Designing a minibinder against a Mycobacteriaceae antibiotic biosynthesis monooxygenase

Target monooxygenase sequence: MQGGATGQTVAMMVIMNAFVSVYVDWAATEHDVRAAIATLPKPVGVSLVAVAATSDTFGCRTAVDLIGSFDEARQGRHIARHYATQLSAALGLPAFALSDLILADNSEW

Starting binder sequence: SLKLYRQKKELFSLIATGKILMYKNASQEDKDKASQQFEDTYQKFLSGEISFEEAKKQMEDIVREIIANQ

Predicted starting complex, target first:
Amino acid sequence: MQGGATGQTVAMMVIMNAFVSVYVDWAATEHDVRAAIATLPKPVGVSLVAVAATSDTFGCRTAVDLIGSFDEARQGRHIARHYATQLSAALGLPAFALSDLILADNSEW
Amino acid sequence: SLKLYRQKKELFSLIATGKILMYKNASQEDKDKASQQFEDTYQKFLSGEISFEEAKKQMEDIVREIIANQ
């Protein structure tokens, strides 16, 4: 894939090697999260805000995936962190931005 | 791959569980310790040093310790 604009478009079609997500407290239902998202603007650089249930050994919660064009992991983390703040305020519940590269950022507790 | 995506989401859900449990009830020192433990485990998983099942168990143990200290 060579050439200007076509090469950039193909790069945007690649499935994420890293994902940028917001994880919400168990108390928030999927319905509540979808309603909250409807009140929030899409972040710059994000083309889709997708809601999905996720689970672990301790329970099931809603995750919000921010899908878009991210030039670097720091940009994705910044976008997700800001969105987590807005989502948390809209829900009145904790929300945390997590990505493949997020674990070194302990200041976000 | 879809399998790897699902595995990462489950591990991140475990990390989120730890963060939620500690949000209002833990010292910054304890939060930093837990974050370092999660990061160490996650990086070992990504590098292939440990399997998904081993990473999951280690993160579960971190969460269980957080619960025990509540």

The site is largely made of target strands and loops, and the 70-residue, three-helix binder meets it mainly with helix 1. The early turns of that helix lie against target F19 and Y23, with salt bridges to target D65 and D100. Its middle hydrogen-bonds to target D56 and R61, and its later turns reach target F96, L98 and W109. Helix 2 meets the target's C-terminal loop, while helix 3 rests on target T57 and F58.

All structures and binding effects described here are computed predictions, not experimental measurements. Each round makes one replacement in the binder and compares it with the reference, the best design up to that point.

Round 1 makes the replacement A16D, and predicted affinity decreases sharply. The alanine, midway along helix 1, sits against target Y23. Aspartate still touches that ring, but the binder shifts: its K8 loses the salt bridge to target D100, and its F12 leaves target Y23 and S99. A charged group is probably hard to fit into this close, largely nonpolar spot.

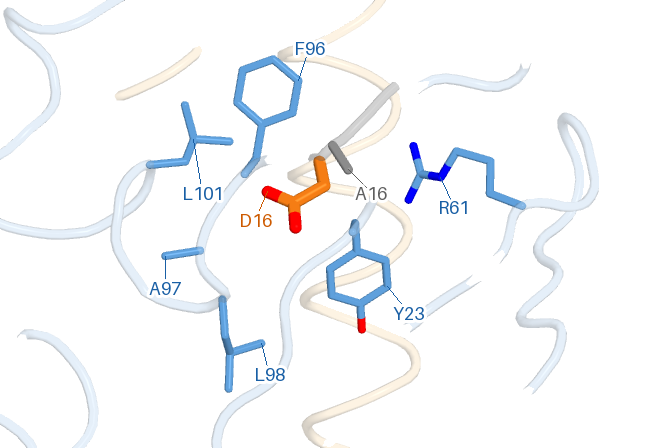
Binder A16D near target Y23, R61, F96 and L98, with the old side chain gray, the new one orange and target residues blue. Only one of the repeated predictions is pictured each time, with dashes for its possible hydrogen bonds; some don't hold up in repeat predictions, and the text doesn't count them.

In round 2, E39K on helix 2 leaves predicted affinity about the same. The glutamate lies against target L103 and A104, whereas lysine only grazes target N106 and S107. Binder F38 picks up a contact with target W109. Since reversing the charge matters so little, the glutamate's charge is unlikely to contribute much.

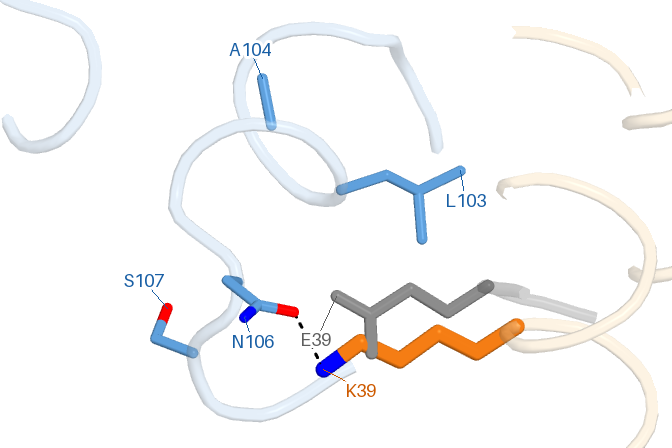
Binder E39K beside target L103, A104, N106 and S107.

Round 3 brings K8R, with no appreciable change in predicted affinity. Like lysine, arginine rests on target F19 and forms a salt bridge with target D100, though it packs less against that aspartate. Either long, positive side chain seems able to do this job early in helix 1.

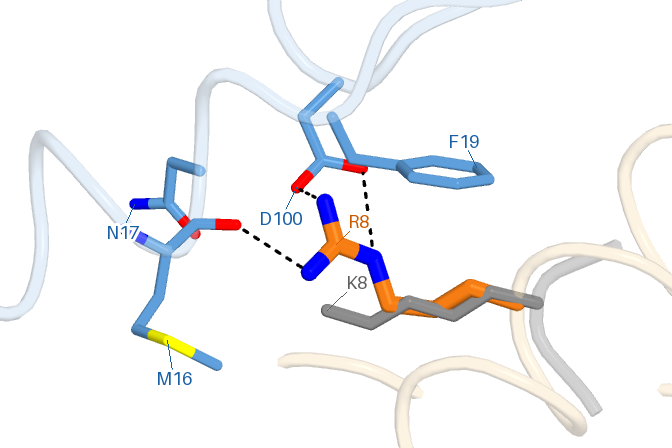
Binder K8R with target F19 and D100.

K9R, in round 4, is predicted to stabilize the complex. The lysine already touches target F19, hydrogen-bonds to target Y23 and pairs with target D65. Arginine keeps these interactions and adds packing against target Y23 and T54. Its broad, flat guanidinium group probably fills the space over the strands better while supplying the same charge. The design with R9 becomes the reference.

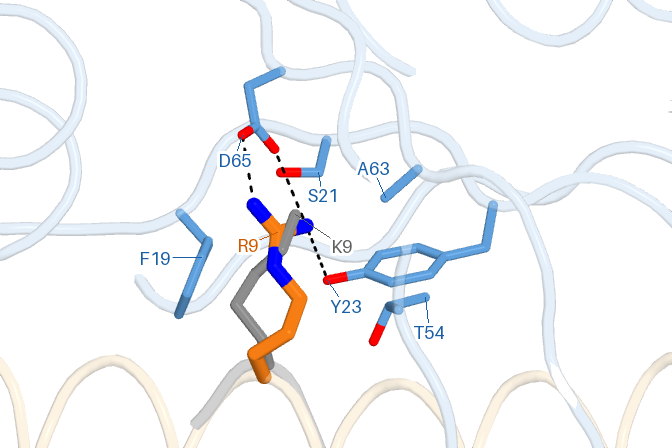
Binder K9R among target F19, Y23, T54 and D65.

Round 5 tests F12Q, and predicted affinity holds roughly steady. The phenylalanine on helix 1 spans target F19, Y23, L98, S99 and D100. Glutamine gives up target S99 and D100, keeps the others and adds a hydrogen bond to target Y23. The broad footprint of the ring appears to be dispensable.

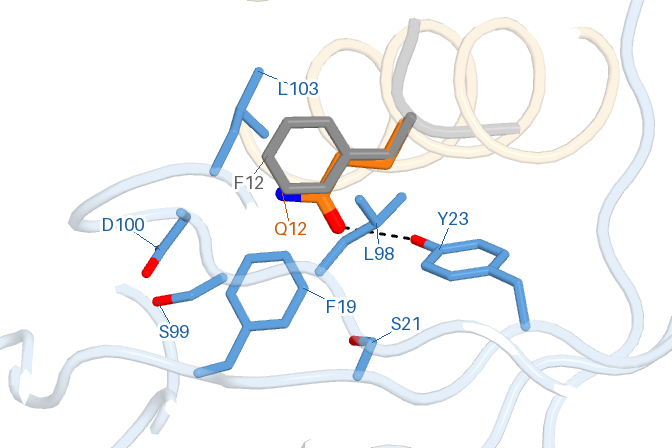
Binder F12Q near target F19, Y23, L98, S99 and D100.

With F12S in round 6, the complex is again predicted to be about as stable as the reference. Of the phenylalanine's partners, serine reaches only target F19 and Y23, and it lacks glutamine's hydrogen bond. That bond is therefore not needed to explain the previous result, and the contacts do not reveal why so much packing can be spared. The reference keeps F12.

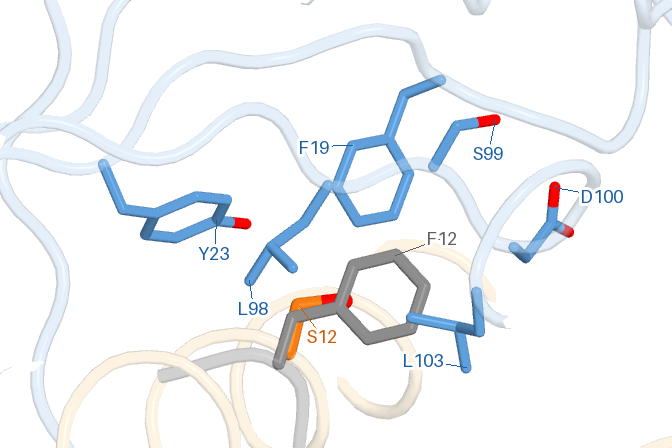
Binder F12S near target F19, Y23 and L98.

Round 7 introduces S13H, which is predicted to destabilize the complex strongly. The serine side chain, in the middle of helix 1, hydrogen-bonds to target D56 and R61. Histidine keeps a backbone hydrogen bond to target R61 but turns its side-chain interactions to target Y23 and T54. Binder R9 meanwhile loses its hydrogen bond to target Y23 and its packing on target F19 and T54. The ring seems to compete for space that the arginine uses well.

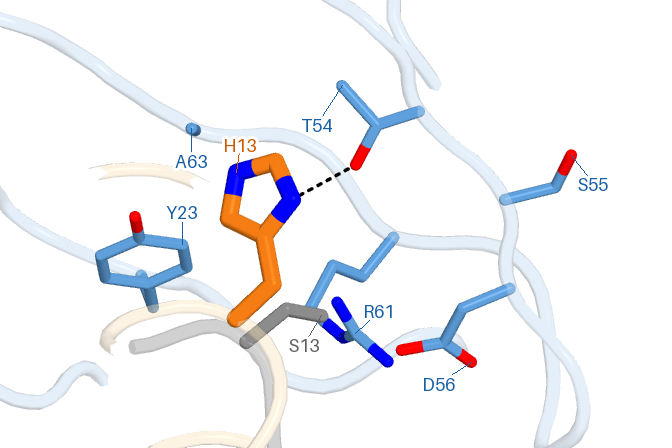
Binder S13H among target Y23, T54, D56 and R61.

In round 8, A16K brings a large decrease in predicted affinity. The reference alanine fits against target Y23 and R61. The lysine variant cannot be placed on the target with confidence, so its contacts are unknown. Crowding and a positive charge near target R61 are both plausible causes. With aspartate also faring poorly, neither charge appears suited to this spot.

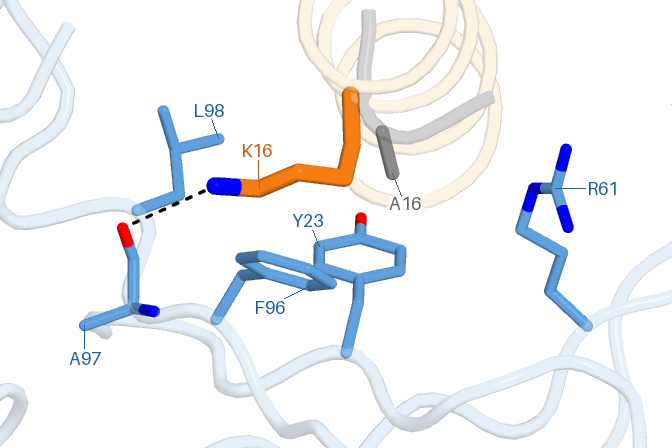
Binder A16K near target Y23, R61, F96 and L98.

Round 9 tries A16L, and predicted affinity decreases steeply. Leucine keeps the alanine's contacts with target Y23 and R61 and also reaches target F96, but binder S13 loses its backbone hydrogen bond to target R61. Leucine is uncharged, so size is the simplest explanation common to the replacements here. A larger side chain may keep helix 1 from seating properly, even as it touches more of the target.

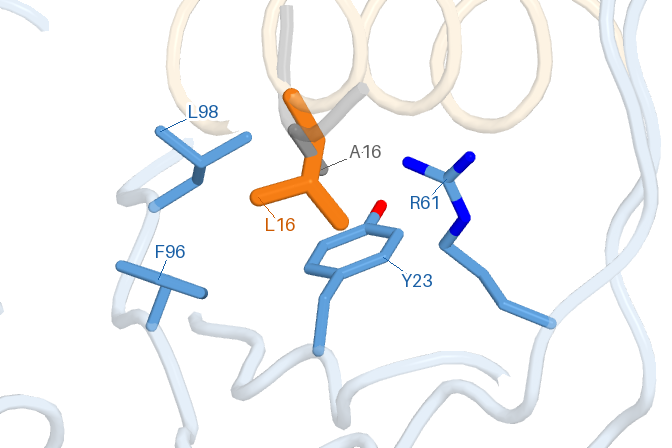
Binder A16L against target Y23, R61 and F96.

The binder replacement Y23L, in round 10, makes little difference to predicted affinity. This tyrosine, late in helix 1, lies on target P94 and F96, and leucine touches target W109 instead. Binder F12 also loses contact with target Y23, and binder S13 loses its hydrogen bonds to target R61. The tolerance of these losses suggests that neither the tyrosine nor those particular bonds are essential.

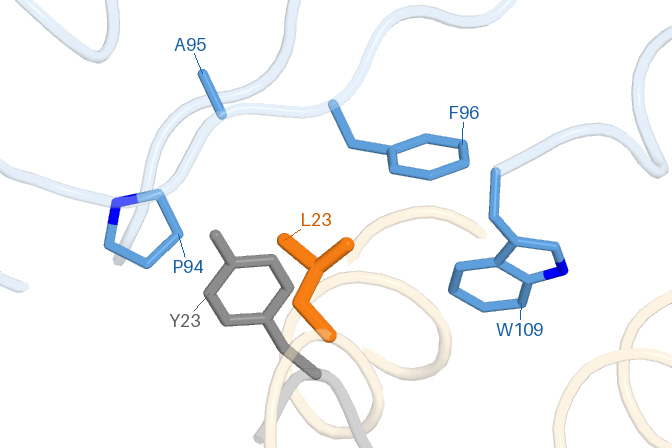
Binder Y23L near target P94, F96 and W109.

Round 11 makes the replacement E39W, and predicted affinity increases. In the current reference, the glutamate only brushes target L103 and A104. Tryptophan packs against target L103 and N106, although binder K8 loses some packing on target D100. Lysine made no difference at this position, so the gain probably comes from a large, mostly nonpolar ring covering the loop, more than from removing the negative charge. W39 joins R9 in the reference.

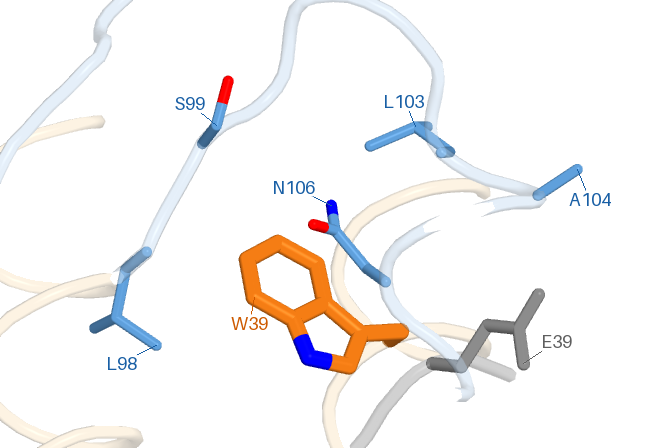
Binder E39W beside target L103, A104 and N106.

In round 12, K19M is predicted to stabilize the complex. The lysine on helix 1 lies among target F96, L98 and W109, while methionine contacts only F96. Around it the interface rearranges. Binder F12 and I15 gain target W109, and binder I20 gains target V24. Binder K31 leaves target W109, binder A16 leaves target R61, and binder L21 leaves target W26. Methionine's own contacts do not account for the gain, but removing a charge from this hydrophobic patch may help, as may the repacking around target W109. M19 is carried forward.

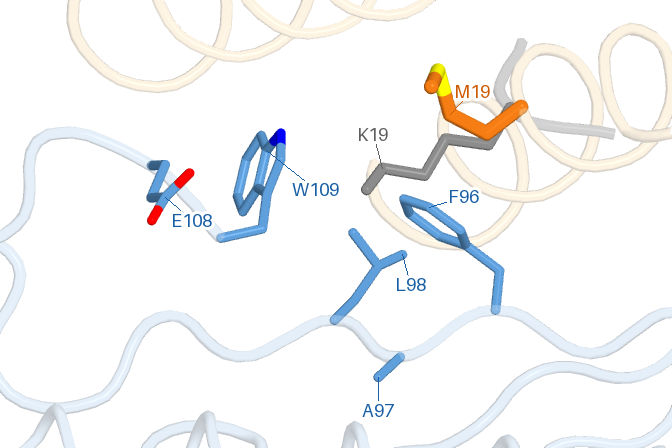
Binder K19M near target F96, L98 and W109.

Predicted affinity is essentially unchanged by S13T in round 13. The serine now packs against target D56 and hydrogen-bonds to it. Threonine bonds to target T54 instead and touches target T54, S55 and D56. Binder R9 loses packing on target Y23, while binder I20 trades target P94 for Y23. Set beside the histidine result, this suggests that the position has room for a small polar side chain, with some freedom in its bonding partner.

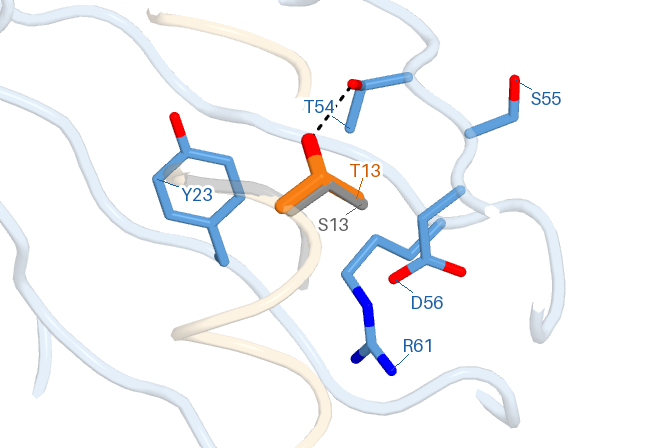
Binder S13T with target T54, S55 and D56.

Round 14 tests R9N, and the complex is predicted to be much less stable. Asparagine hydrogen-bonds to target Y23 and T54, but it lacks the arginine's salt bridge to target D65 and its packing on target F19, Y23 and T54. Binder F12 loses target W109, and binder I20 loses target V24 and P94. New hydrogen bonds from binder Y5 to target D65 and from binder S13 to target R61 do not compensate. The order of arginine, then lysine, then asparagine suggests that reach and positive charge matter here, although these variants cannot separate the two.

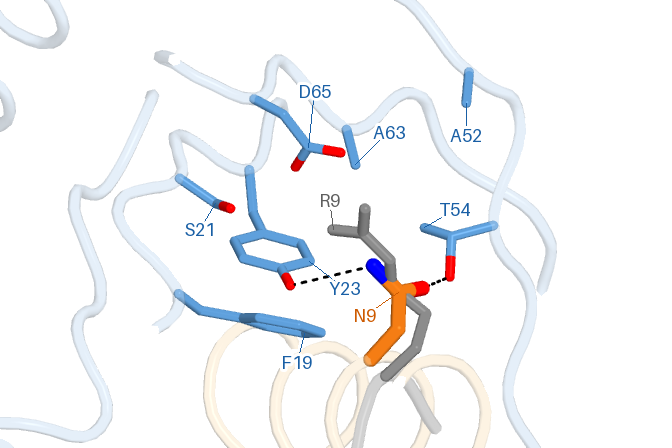
Binder R9N among target F19, Y23, T54 and D65.

Round 15 applies A16L to the reference that now carries W39 and M19, and predicted affinity decreases sharply. Alanine touches only target Y23, while leucine extends to target R61, F96 and L98 as well. Binder Y5 and S13 gain hydrogen bonds to target D65 and R61, respectively. However, binder R9 loses both its bond and its packing with target Y23, and binder F12 leaves target W109. The disrupted contacts differ from those in round 9, which points to a general shortage of room and not to one critical bond.

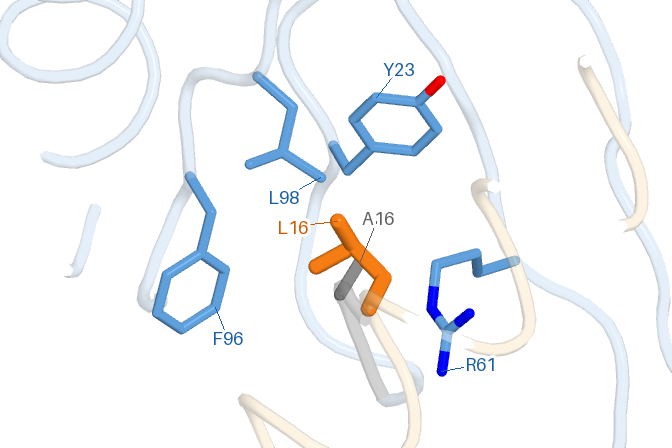
Binder A16L among target Y23, R61, F96 and L98.

E60D, in round 16, has no clear effect on predicted affinity. On helix 3, both glutamate and aspartate hydrogen-bond to target T57 and rest against target T57 and F58. Binder K56 gains a hydrogen bond to target T57 as well. The shorter acid evidently reaches this loop well enough.

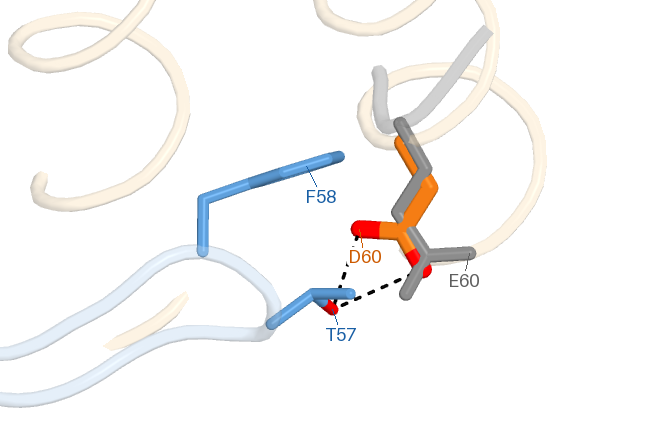
Binder E60D beside target T57 and F58.

In round 17, I20L is predicted neither to stabilize nor to destabilize the complex appreciably. The isoleucine on helix 1 contacts target V24, D25, P94 and F96. Leucine drops target D25 and adds target Y23, R61 and A95, while binder R9 loses packing on target Y23. The two similarly sized hydrophobic side chains seem to fill this space about equally well.

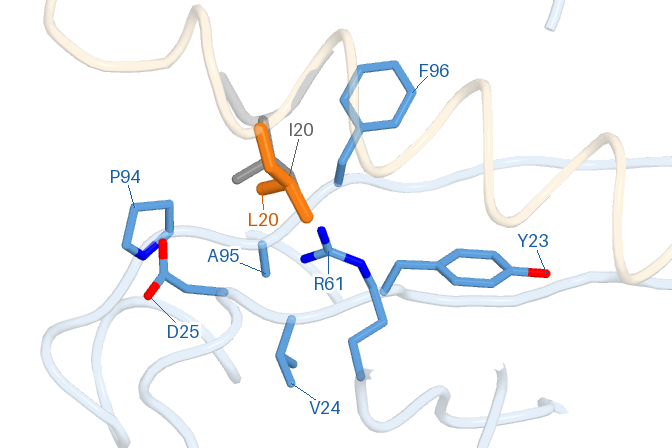
Binder I20L among target Y23, V24, D25, P94 and F96.

Round 18 introduces I67W, and predicted affinity stays about level. The isoleucine near the end of helix 3 touches target F58, and tryptophan adds a contact with target W26. The extra aromatic surface brings no evident benefit, perhaps because it lies at the rim of the interface.

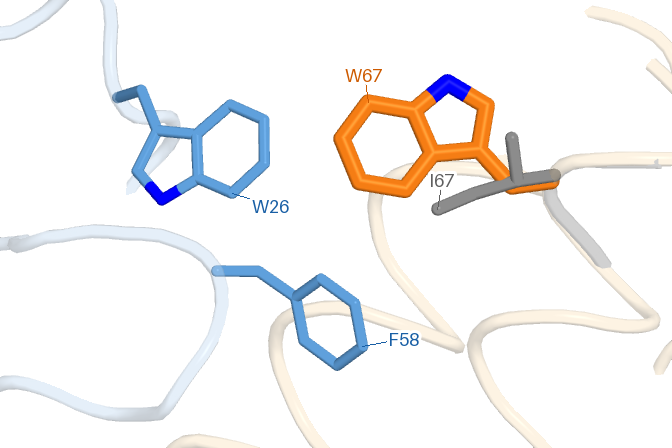
Binder I67W beside target W26 and F58.

The best design overall is the reference established in round 12, which carries K9R, E39W and K19M. Its predicted affinity is far higher than that of the starting binder, and its interface is modelled with confidence. In this complex, binder W39 lies along target L103 and N106 through W109.

Final binder sequence: SLKLYRQKRELFSLIATGMILMYKNASQEDKDKASQQFWDTYQKFLSGEISFEEAKKQMEDIVREIIANQ

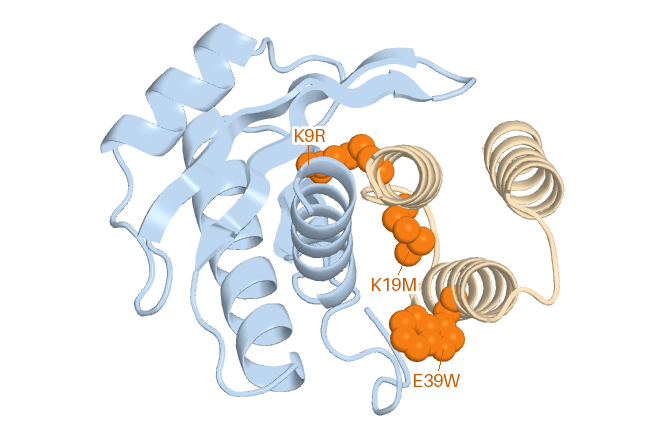
The whole final complex, with the target pale blue, the binder pale orange and side chains that differ from the start shown as orange spheres.

For this target, the predictions favor a closely seated helix 1 with a long, positive side chain at binder position 9. Arginine serves best among those tried, pairing with target D65 while packing on target F19, Y23 and T54. They favor alanine at binder position 16, against target Y23, and a small polar residue such as serine or threonine at position 13. On the hydrophobic side of the site, they prefer methionine to lysine at binder position 19, beside target F96, and tryptophan to a charged residue at position 39, over the target's C-terminal loop.

The predictions allow more freedom at binder positions 8, 12, 20, 23, 60 and 67, though each was varied on its own, and the replacements at 8 and 60 kept the original charge. Binder T17, bonded to target D56 and R61, and the binder residues L14, V63 and R64 around target F58 remain in the interface but are untested. The changes to avoid, according to the predictions, are a larger or charged side chain at binder position 16, a bulky ring such as histidine at 13, and a short, neutral residue such as asparagine at 9.